Client: The target is a nucleotidyltransferase domain-containing protein from an unclassified Fusibacter, possibly just one domain of it: MIQNLLQTITPDTILLFGSLVNGQVNDDSDIDLLVVWDENSHLSHSKRRQLLRKSIGLVNFPIDIITCTQDELTKAYSDENSFTHAIIDESEVLYGRLNLTN

My starting design is an antibody Fv: VH: EVKLEESGGGLVQPGGSMKLSCATSGFSSDKDIMDWVRQSPEKGLEWVAEILGRDLNYATYYAESVKGRFTISRDDSKRRVYLQMNTLRAEDTGIYYCTGEPPDGDDIRYWGQGTLVTVSA VL: DVVMTQTPLSLPVSLGNQASISCRSSQSLVDSDGDLMLHWYLQKPGQSPKLLIYKATNRYSGVPDRFSGSGSGTDFTLKISRVEAEDLGVYFCSQDFYSPITFGSGTKLEIK

Folding the sequences together gives this model.
Amino acid sequence: MIQNLLQTITPDTILLFGSLVNGQVNDDSDIDLLVVWDENSHLSHSKRRQLLRKSIGLVNFPIDIITCTQDELTKAYSDENSFTHAIIDESEVLYGRLNLTN
Amino acid sequence: EVKLEESGGGLVQPGGSMKLSCATSGFSSDKDIMDWVRQSPEKGLEWVAEILGRDLNYATYYAESVKGRFTISRDDSKRRVYLQMNTLRAEDTGIYYCTGEPPDGDDIRYWGQGTLVTVSA
Amino acid sequence: DVVMTQTPLSLPVSLGNQASISCRSSQSLVDSDGDLMLHWYLQKPGQSPKLLIYKATNRYSGVPDRFSGSGSGTDFTLKISRVEAEDLGVYFCSQDFYSPITFGSGTKLEIK
Repeated sequence: MIQNLLQTITPDTILLFGSLVNGQVNDDSDIDLLVVWDENSHLSHSKRRQLLRKSIGLVNFPIDIITCTQDELTKAYSDENSFTHAIIDESEVLYGRLNLTN
Repeated sequence: EVKLEESGGGLVQPGGSMKLSCATSGFSSDKDIMDWVRQSPEKGLEWVAEILGRDLNYATYYAESVKGRFTISRDDSKRRVYLQMNTLRAEDTGIYYCTGEPPDGDDIRYWGQGTLVTVSA
Repeated sequence: DVVMTQTPLSLPVSLGNQASISCRSSQSLVDSDGDLMLHWYLQKPGQSPKLLIYKATNRYSGVPDRFSGSGSGTDFTLKISRVEAEDLGVYFCSQDFYSPITFGSGTKLEIK
């Protein structure tokens, strides 16, 4: 899955979060990914999401993907009440490096 | 079924304020993307503001012509998107549409019927 | 922002005749898969814009086959093979590949 994505796009960071990281894994567990991706920051948010979904291709299990630019990540992390702040503290880096500062 | 319905338009004096509401159904509050687009005879269709879903931290974006005067917001428990318009000007006159893109596999943008805002002395 | 230039602005036509509307974008609208991220809308009097053609060539559900779209990169065309009274209104092209969404100025299709 990640190898297919890396053959199609060049993300800066891929994070795993949710039940697969916090130890609450069951048969219905989703794969939850945050993809930090600056390369296409000029595209609409809808299009960026669409391109990521296409890059992963067909998978046999539930997958949930969110994407942001590095600047969007940094701004969201500085807000202690944001969704991104909540998931980053419980995330695992699958690719690249996590940068939380500008 | 995806449905959008705007309300709250009307007549307002320059410098005044007005709040538009958009009732949404068939959207996912965690990932959907919601926009306001306005239409006037002079400028045609013009994007106004965008708000992202919860998973994208409800981030907001504004056209330069409305920045500082308009605020887009959403209340997911009520399934509504709002546009607070302050310091209204004559050039803000137009029909305001709520639009949205449901997440995951849907390439279709949906539109409401619009609500007329008239800014006139 | 991506500028969408639409011509003509007014298109008088006799019923039964063909109509052709042009839309040009200031930047390429081709995505990495070859999809053309340009859409056509029809706005009838008193109504909101209604989707007609998406991704340049695909008719939306319920749209008659007398409507067809074509184009490449930056140049797009909407054709109506035989204009009927229900086709009258203002046609808009729009792009949503780049942020923000932008629109053409509209083409008013009207009886000659």

How does it sit?

Consultant: All structures and binding effects here are computed predictions, with nothing measured. I number each chain sequentially and mark antibody residues H: or L:, leaving target residues without a prefix.

The light chain lies along the target's H42 to K54 stretch, which is mostly helical. L:F97 and L:Y98 cover L43, while L:D31 pairs with K47, and L:D33 and L:D35 with K54. CDR-H3 reaches S46, Q50 and R53, and H:K31 forms a salt bridge with D64. CDR-H2 meets a largely nonpolar surface around I66, A76 and F83.

Client: What happens with H:I33V + H:R54M?

Consultant: H:I33 rests against H45 and S46, while H:R54 only grazes F83. The variant is expected to be a weaker binder. It yields no reliable docking arrangement, so I cannot describe new contacts or say which replacement is responsible.

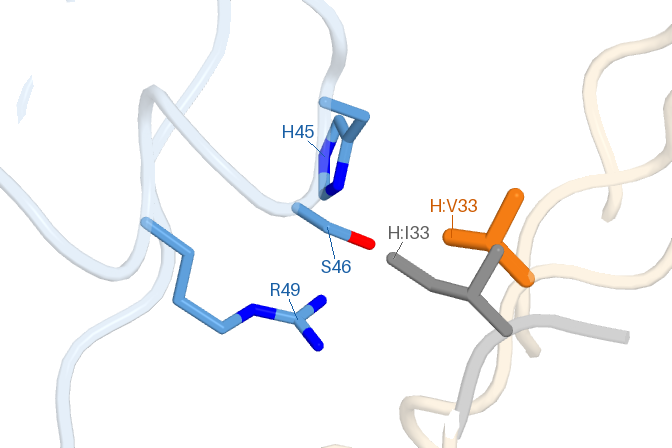
H:I33V near H45, S46 and R49, with the old side chain gray, the new one orange and target residues blue. Only one of the repeated predictions is pictured each time, with dashes for its possible hydrogen bonds; the text goes by what most predictions agree on, which may be fewer bonds.

Client: And H:D104F + L:D33N?

Consultant: Both aspartates form salt bridges, H:D104 with R53 and L:D33 with K54. Replacing them together is predicted to be harmful. The phenylalanine lies against R53, and the asparagine only brushes L51 and K54. The added packing probably cannot repay two lost charge pairs on this basic helix.

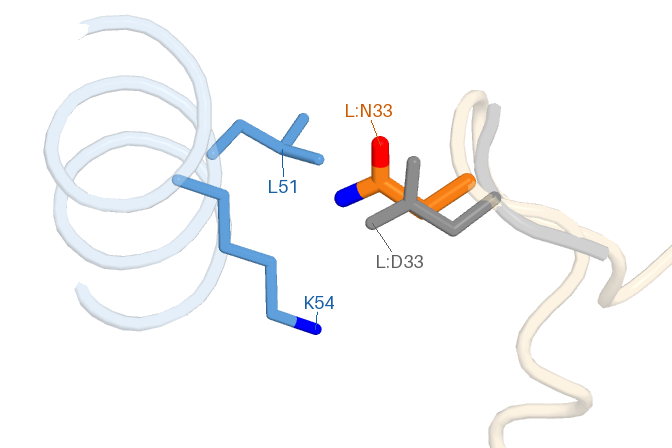
L:D33N beside L51 and K54.

Client: How about H:D55L + H:P103V?

Consultant: H:D55 touches I66 and F83, close to the like charge of D64. H:P103 hardly reaches R49. This variant is expected to be a stronger binder and becomes the best design so far.

The antibody shifts, and the leucine settles against F17, I66 and I87 with a backbone hydrogen bond to T84. The valine contacts R49 and makes a backbone hydrogen bond to R53, while H:K31 gains a salt bridge with D32. Taking an acid off a greasy patch near D64 plausibly helps, as may freeing the backbone from proline, but their shares are unknown.

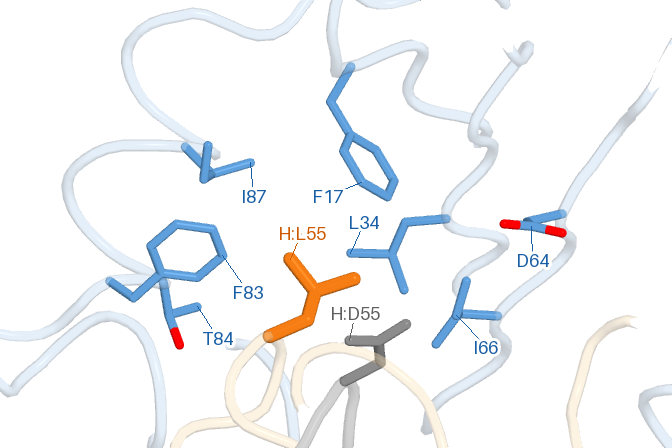
H:D55L among F17, L34, D64, I66, F83, T84 and I87.

Client: From there, what does H:L52M + H:L56I do?

Consultant: H:L52 skims H45 and E72, and H:L56 leans on C68. The pair is predicted to be neutral and is not kept. Methionine now meets H45, and isoleucine retains C68, so similarly sized hydrophobic residues seem to do much the same job.

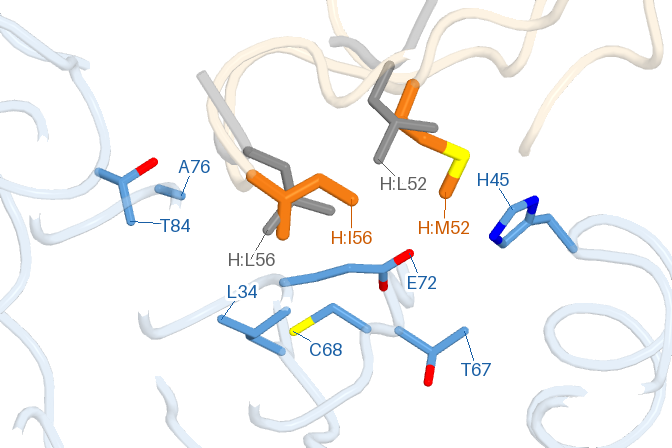
H:L56I and H:L52M, with target residues including H45, C68 and E72.

Client: What about H:E101D + L:F97P?

Consultant: H:E101 hydrogen-bonds to S46 and, through backbone, to R49. L:F97 covers L43 and K47 and shares a backbone hydrogen bond with S44. These replacements are predicted to be harmless, though not worth carrying forward. Aspartate adds a salt bridge with R49, while proline keeps S44 and K47 but loses L43. Gain and loss may cancel.

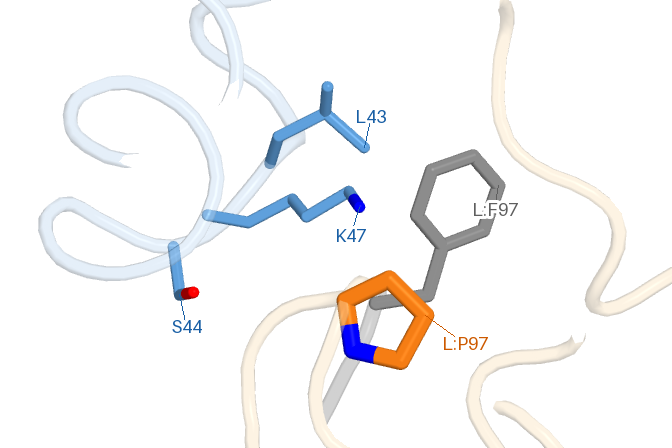
L:F97P beside L43, S44 and K47.

Client: And L:D35E alone?

Consultant: L:D35 forms a salt bridge with K54. Lengthening it is predicted to be beneficial, making this the best design so far. Glutamate keeps the bridge and also packs against the lysine, probably because the extra methylene gives it more reach at the same charge.

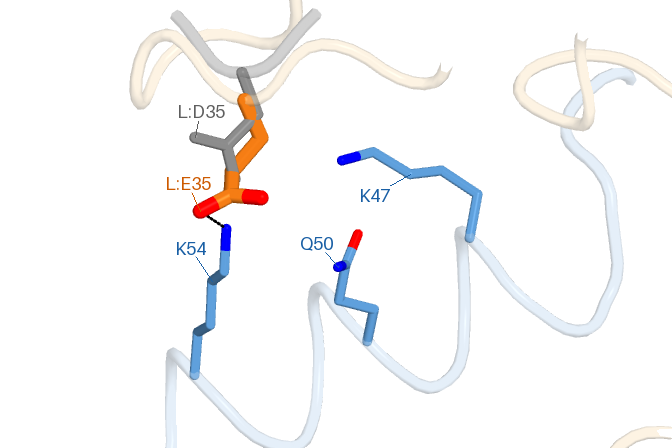
L:D35E near K47, Q50 and K54.

Client: How does H:E101V + H:V103T fare?

Consultant: H:E101 bonds to S46 and R49, and H:V103 lies against R49 with a backbone bond to R53. A weaker binder is expected. Valine at H:101 loses both hydrogen bonds, while threonine keeps its predecessor's contacts and adds a hydrogen bond to R49. The lost bonds or the extra polarity at H:103 could be the cost.

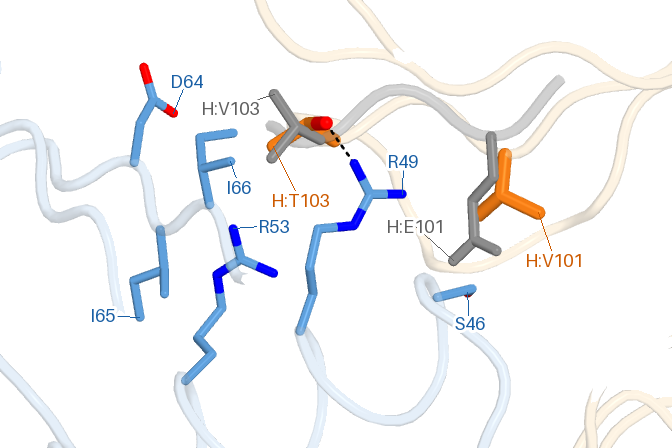
H:V103T and H:E101V, with target residues including S46, R49 and R53.

Client: What of H:N57D + L:D96E?

Consultant: H:N57 touches A76 and S82, hydrogen-bonds to D79 and has a backbone bond to T84. L:D96 has a backbone bond to S44. The combination is predicted to be deleterious. Both backbone bonds survive, but the new aspartate loses S82 and puts a negative charge beside D79. Trading a hydrogen bond for repulsion is the likely cause.

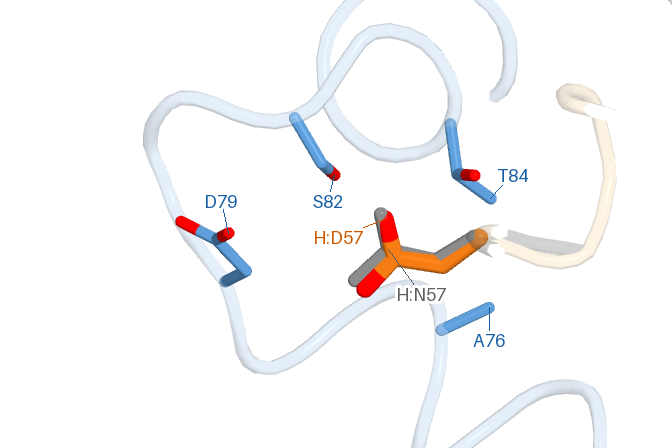
H:N57D among A76, D79, S82 and T84.

Client: And H:I33G + H:E101I?

Consultant: H:I33 sits against H45, and H:E101 bonds to S46 and R49. This is expected to be a much weaker binder. Glycine makes no lasting target contact, isoleucine scarcely reaches S46, and H:K31 loses its bridge to D32. Removing packing and hydrogen bonds together probably leaves the start of the helix poorly supported.

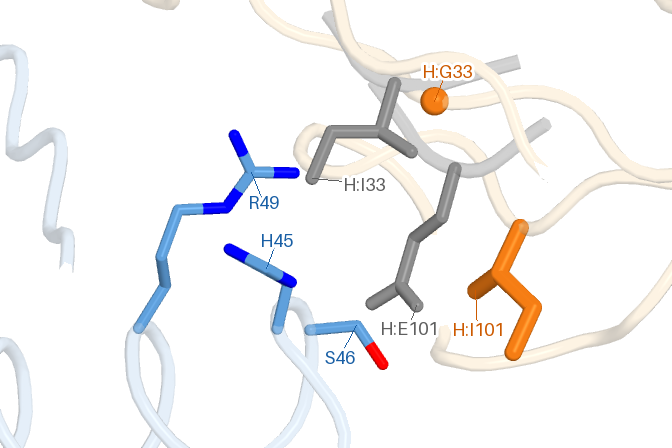
H:E101I and H:I33G near H45, S46 and R49.

Client: What does H:L56F do?

Consultant: The leucine rests on C68. Its replacement is predicted to be very harmful. Phenylalanine touches more of the target, adding L34 and I66, so the contacts alone do not explain this. The rigid ring may fit poorly where leucine and isoleucine are accommodated.

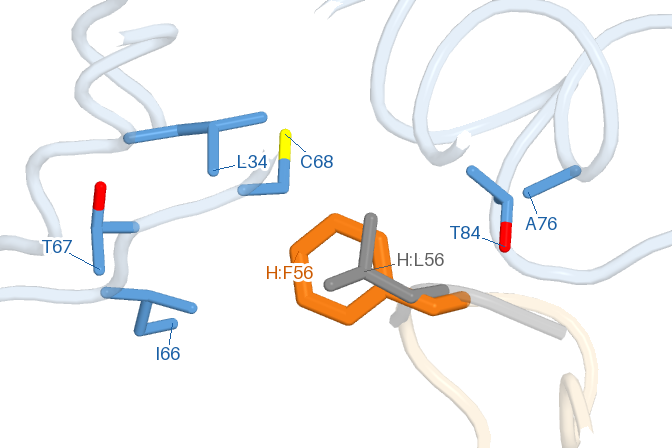
H:L56F with target residues including L34, I66 and C68.

Client: How about H:L52I + H:E101D?

Consultant: H:L52 lies lightly against H45 and E72, and H:E101 bonds to S46 and R49. Together the replacements are predicted to be deleterious. Isoleucine contacts H45, but the aspartate now falls short of bonding to S46 or R49. It made those bonds in the earlier neutral variant, so its effect seems to depend on its surroundings.

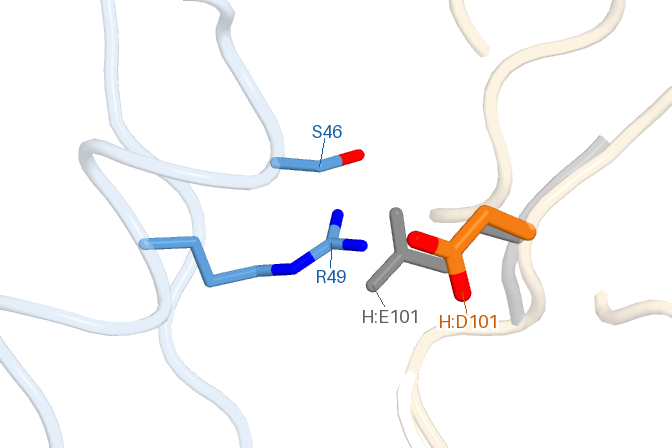
H:E101D beside S46 and R49.

Client: And H:L56F + H:D107E?

Consultant: H:L56 contacts C68, while H:D107 just grazes Q50. The variant is expected to be a far weaker binder. The ring again reaches L34, I66 and C68, and the glutamate only skims Q50 and R53. Since H:L56F alone carries a large predicted penalty, it probably accounts for this one.

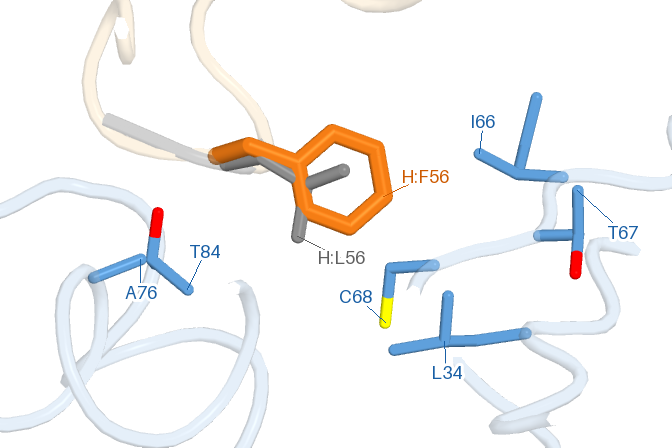
H:L56F among L34, I66, T67, C68, A76 and T84.

Client: What happens with H:L55F + L:D31T?

Consultant: H:L55 nestles against F17, I66 and I87. L:D31 lies on K47 and forms salt bridges with both K47 and K54. This pair is predicted to be strongly deleterious. Phenylalanine trades F17 for I31 and F83, threonine touches K47 without either bridge, and H:K31 loses D32 and I66. Lost charge pairing, a bulkier ring or both could be responsible.

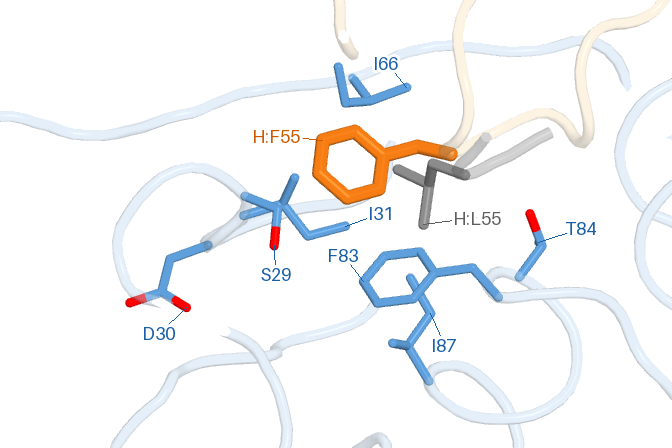
H:L55F with target residues including I31, I66, F83 and I87.

Client: What about H:R54L?

Consultant: The arginine lies on F83 and has a backbone hydrogen bond to T84. The replacement is predicted to be neutral and is set aside. Leucine keeps that bond and contacts I87 instead, though H:L55 loses its own bond to T84. The positive charge seems dispensable in this pose.

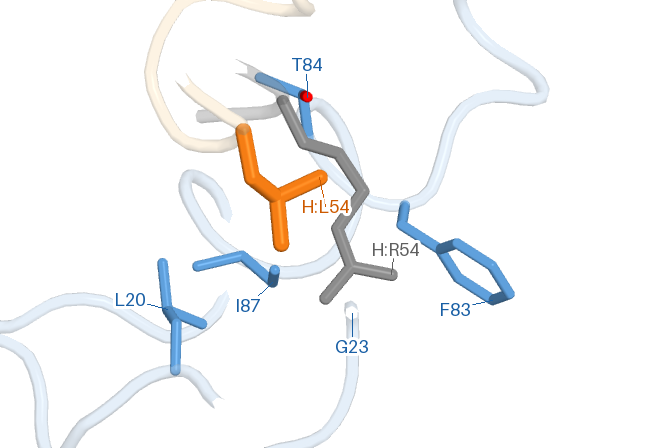
H:R54L with target residues including F83, T84 and I87.

Client: And H:D30N?

Consultant: H:D30 rests against F83. Swapping it is predicted to be harmless but brings no gain, so the aspartate stays. Asparagine makes the same contact, suggesting that shape matters more than charge here.

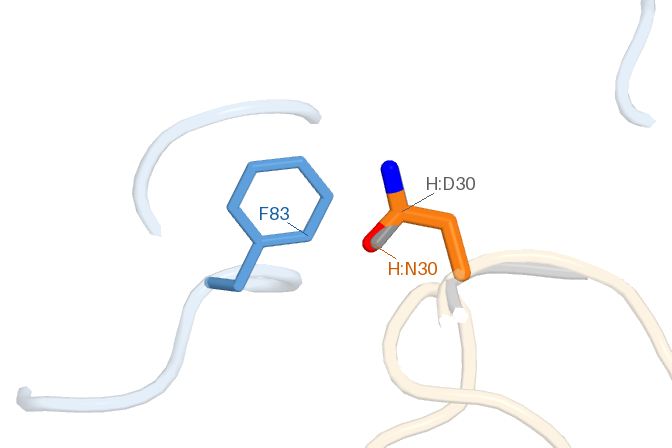
H:D30N beside F83.

Client: How does H:D104S + L:F97Y do?

Consultant: H:D104, which originally paired with R53, now only brushes D64. L:F97 covers L43 and K47 and bonds to the S44 backbone. The pair is predicted to be helpful and gives the best design so far. Tyrosine preserves those contacts, and serine sits lightly near R53 and D64. H:V103 gains packing on D64, and L:D33 on K54. Removing an acid near D64 may help, though the tyrosine could contribute too.

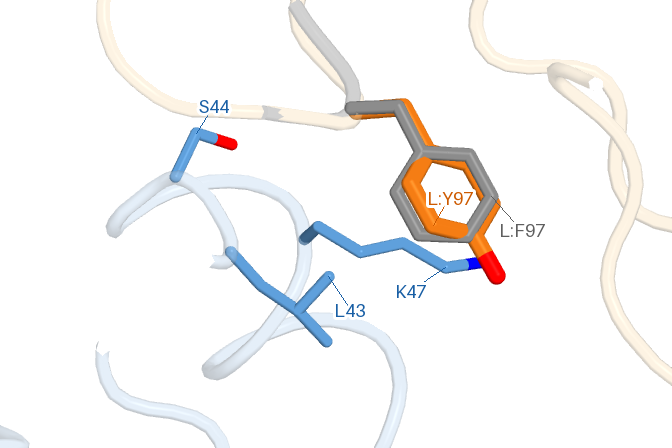
L:F97Y beside L43, S44 and K47.

Client: And H:M34L + H:E101V?

Consultant: H:M34 has no persistent target contact, while H:E101 hydrogen-bonds to S46 and now forms a salt bridge with R49. The variant is predicted to be neutral and is not adopted. Leucine stays clear of the target, valine only grazes S46 and R49, and L:E35 loses its bridge to K54. The contacts do not explain why these losses are tolerated, but they caution against blaming H:101 alone for earlier setbacks.

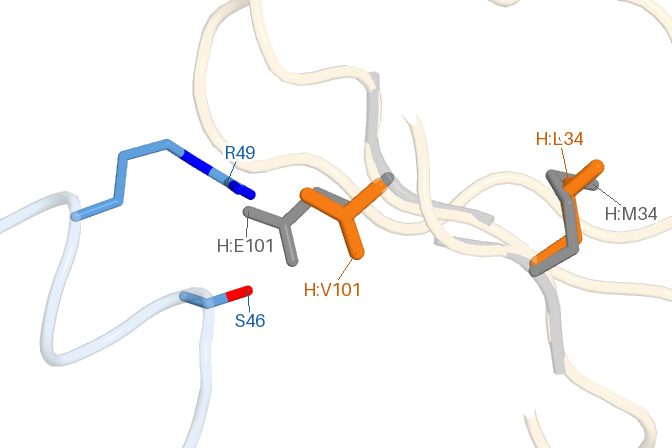
H:E101V and H:M34L, with S46 and R49.

Client: Which design is best overall?

Consultant: The one carrying H:D55L + H:P103V + H:D104S + L:D35E + L:F97Y. It has a confidently predicted interface and is expected to be a much stronger binder than the start: VH: EVKLEESGGGLVQPGGSMKLSCATSGFSSDKDIMDWVRQSPEKGLEWVAEILGRLLNYATYYAESVKGRFTISRDDSKRRVYLQMNTLRAEDTGIYYCTGEPVSGDDIRYWGQGTLVTVSA VL: DVVMTQTPLSLPVSLGNQASISCRSSQSLVDSDGELMLHWYLQKPGQSPKLLIYKATNRYSGVPDRFSGSGSGTDFTLKISRVEAEDLGVYFCSQDYYSPITFGSGTKLEIK

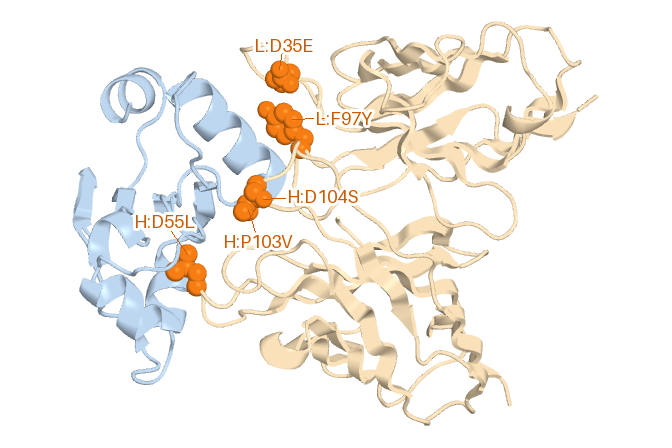
The final complex, with the target pale blue, the binder pale orange and side chains that differ from the start as orange spheres.

Client: So what does this target want from a binder?

Consultant: The predictions favor medium-sized aliphatic side chains on the hydrophobic patch: leucine at H:55 against F17, L34, I66 and I87, and leucine or isoleucine at H:56 against C68. Beside them, an uncharged H:N57 hydrogen-bonds to D79, and H:K31 pairs with D64.

Along the basic helix, they favor acids at L:31, L:33 and L:35 facing K47 and K54, with glutamate at L:35. H:I33 on H45, H:V103 on R49 and aromatics at L:97 and L:98 over L43 supply packing. H:E101 suits S46 and R49 but is not always needed, and H:30 and H:54 tolerate the uncharged residues tried.

The clearest thing to avoid is phenylalanine at H:56. Evidence from paired replacements also argues against acids close to D64 or D79, removing the acids that face the lysines, shrinking H:I33 and putting a ring at H:55.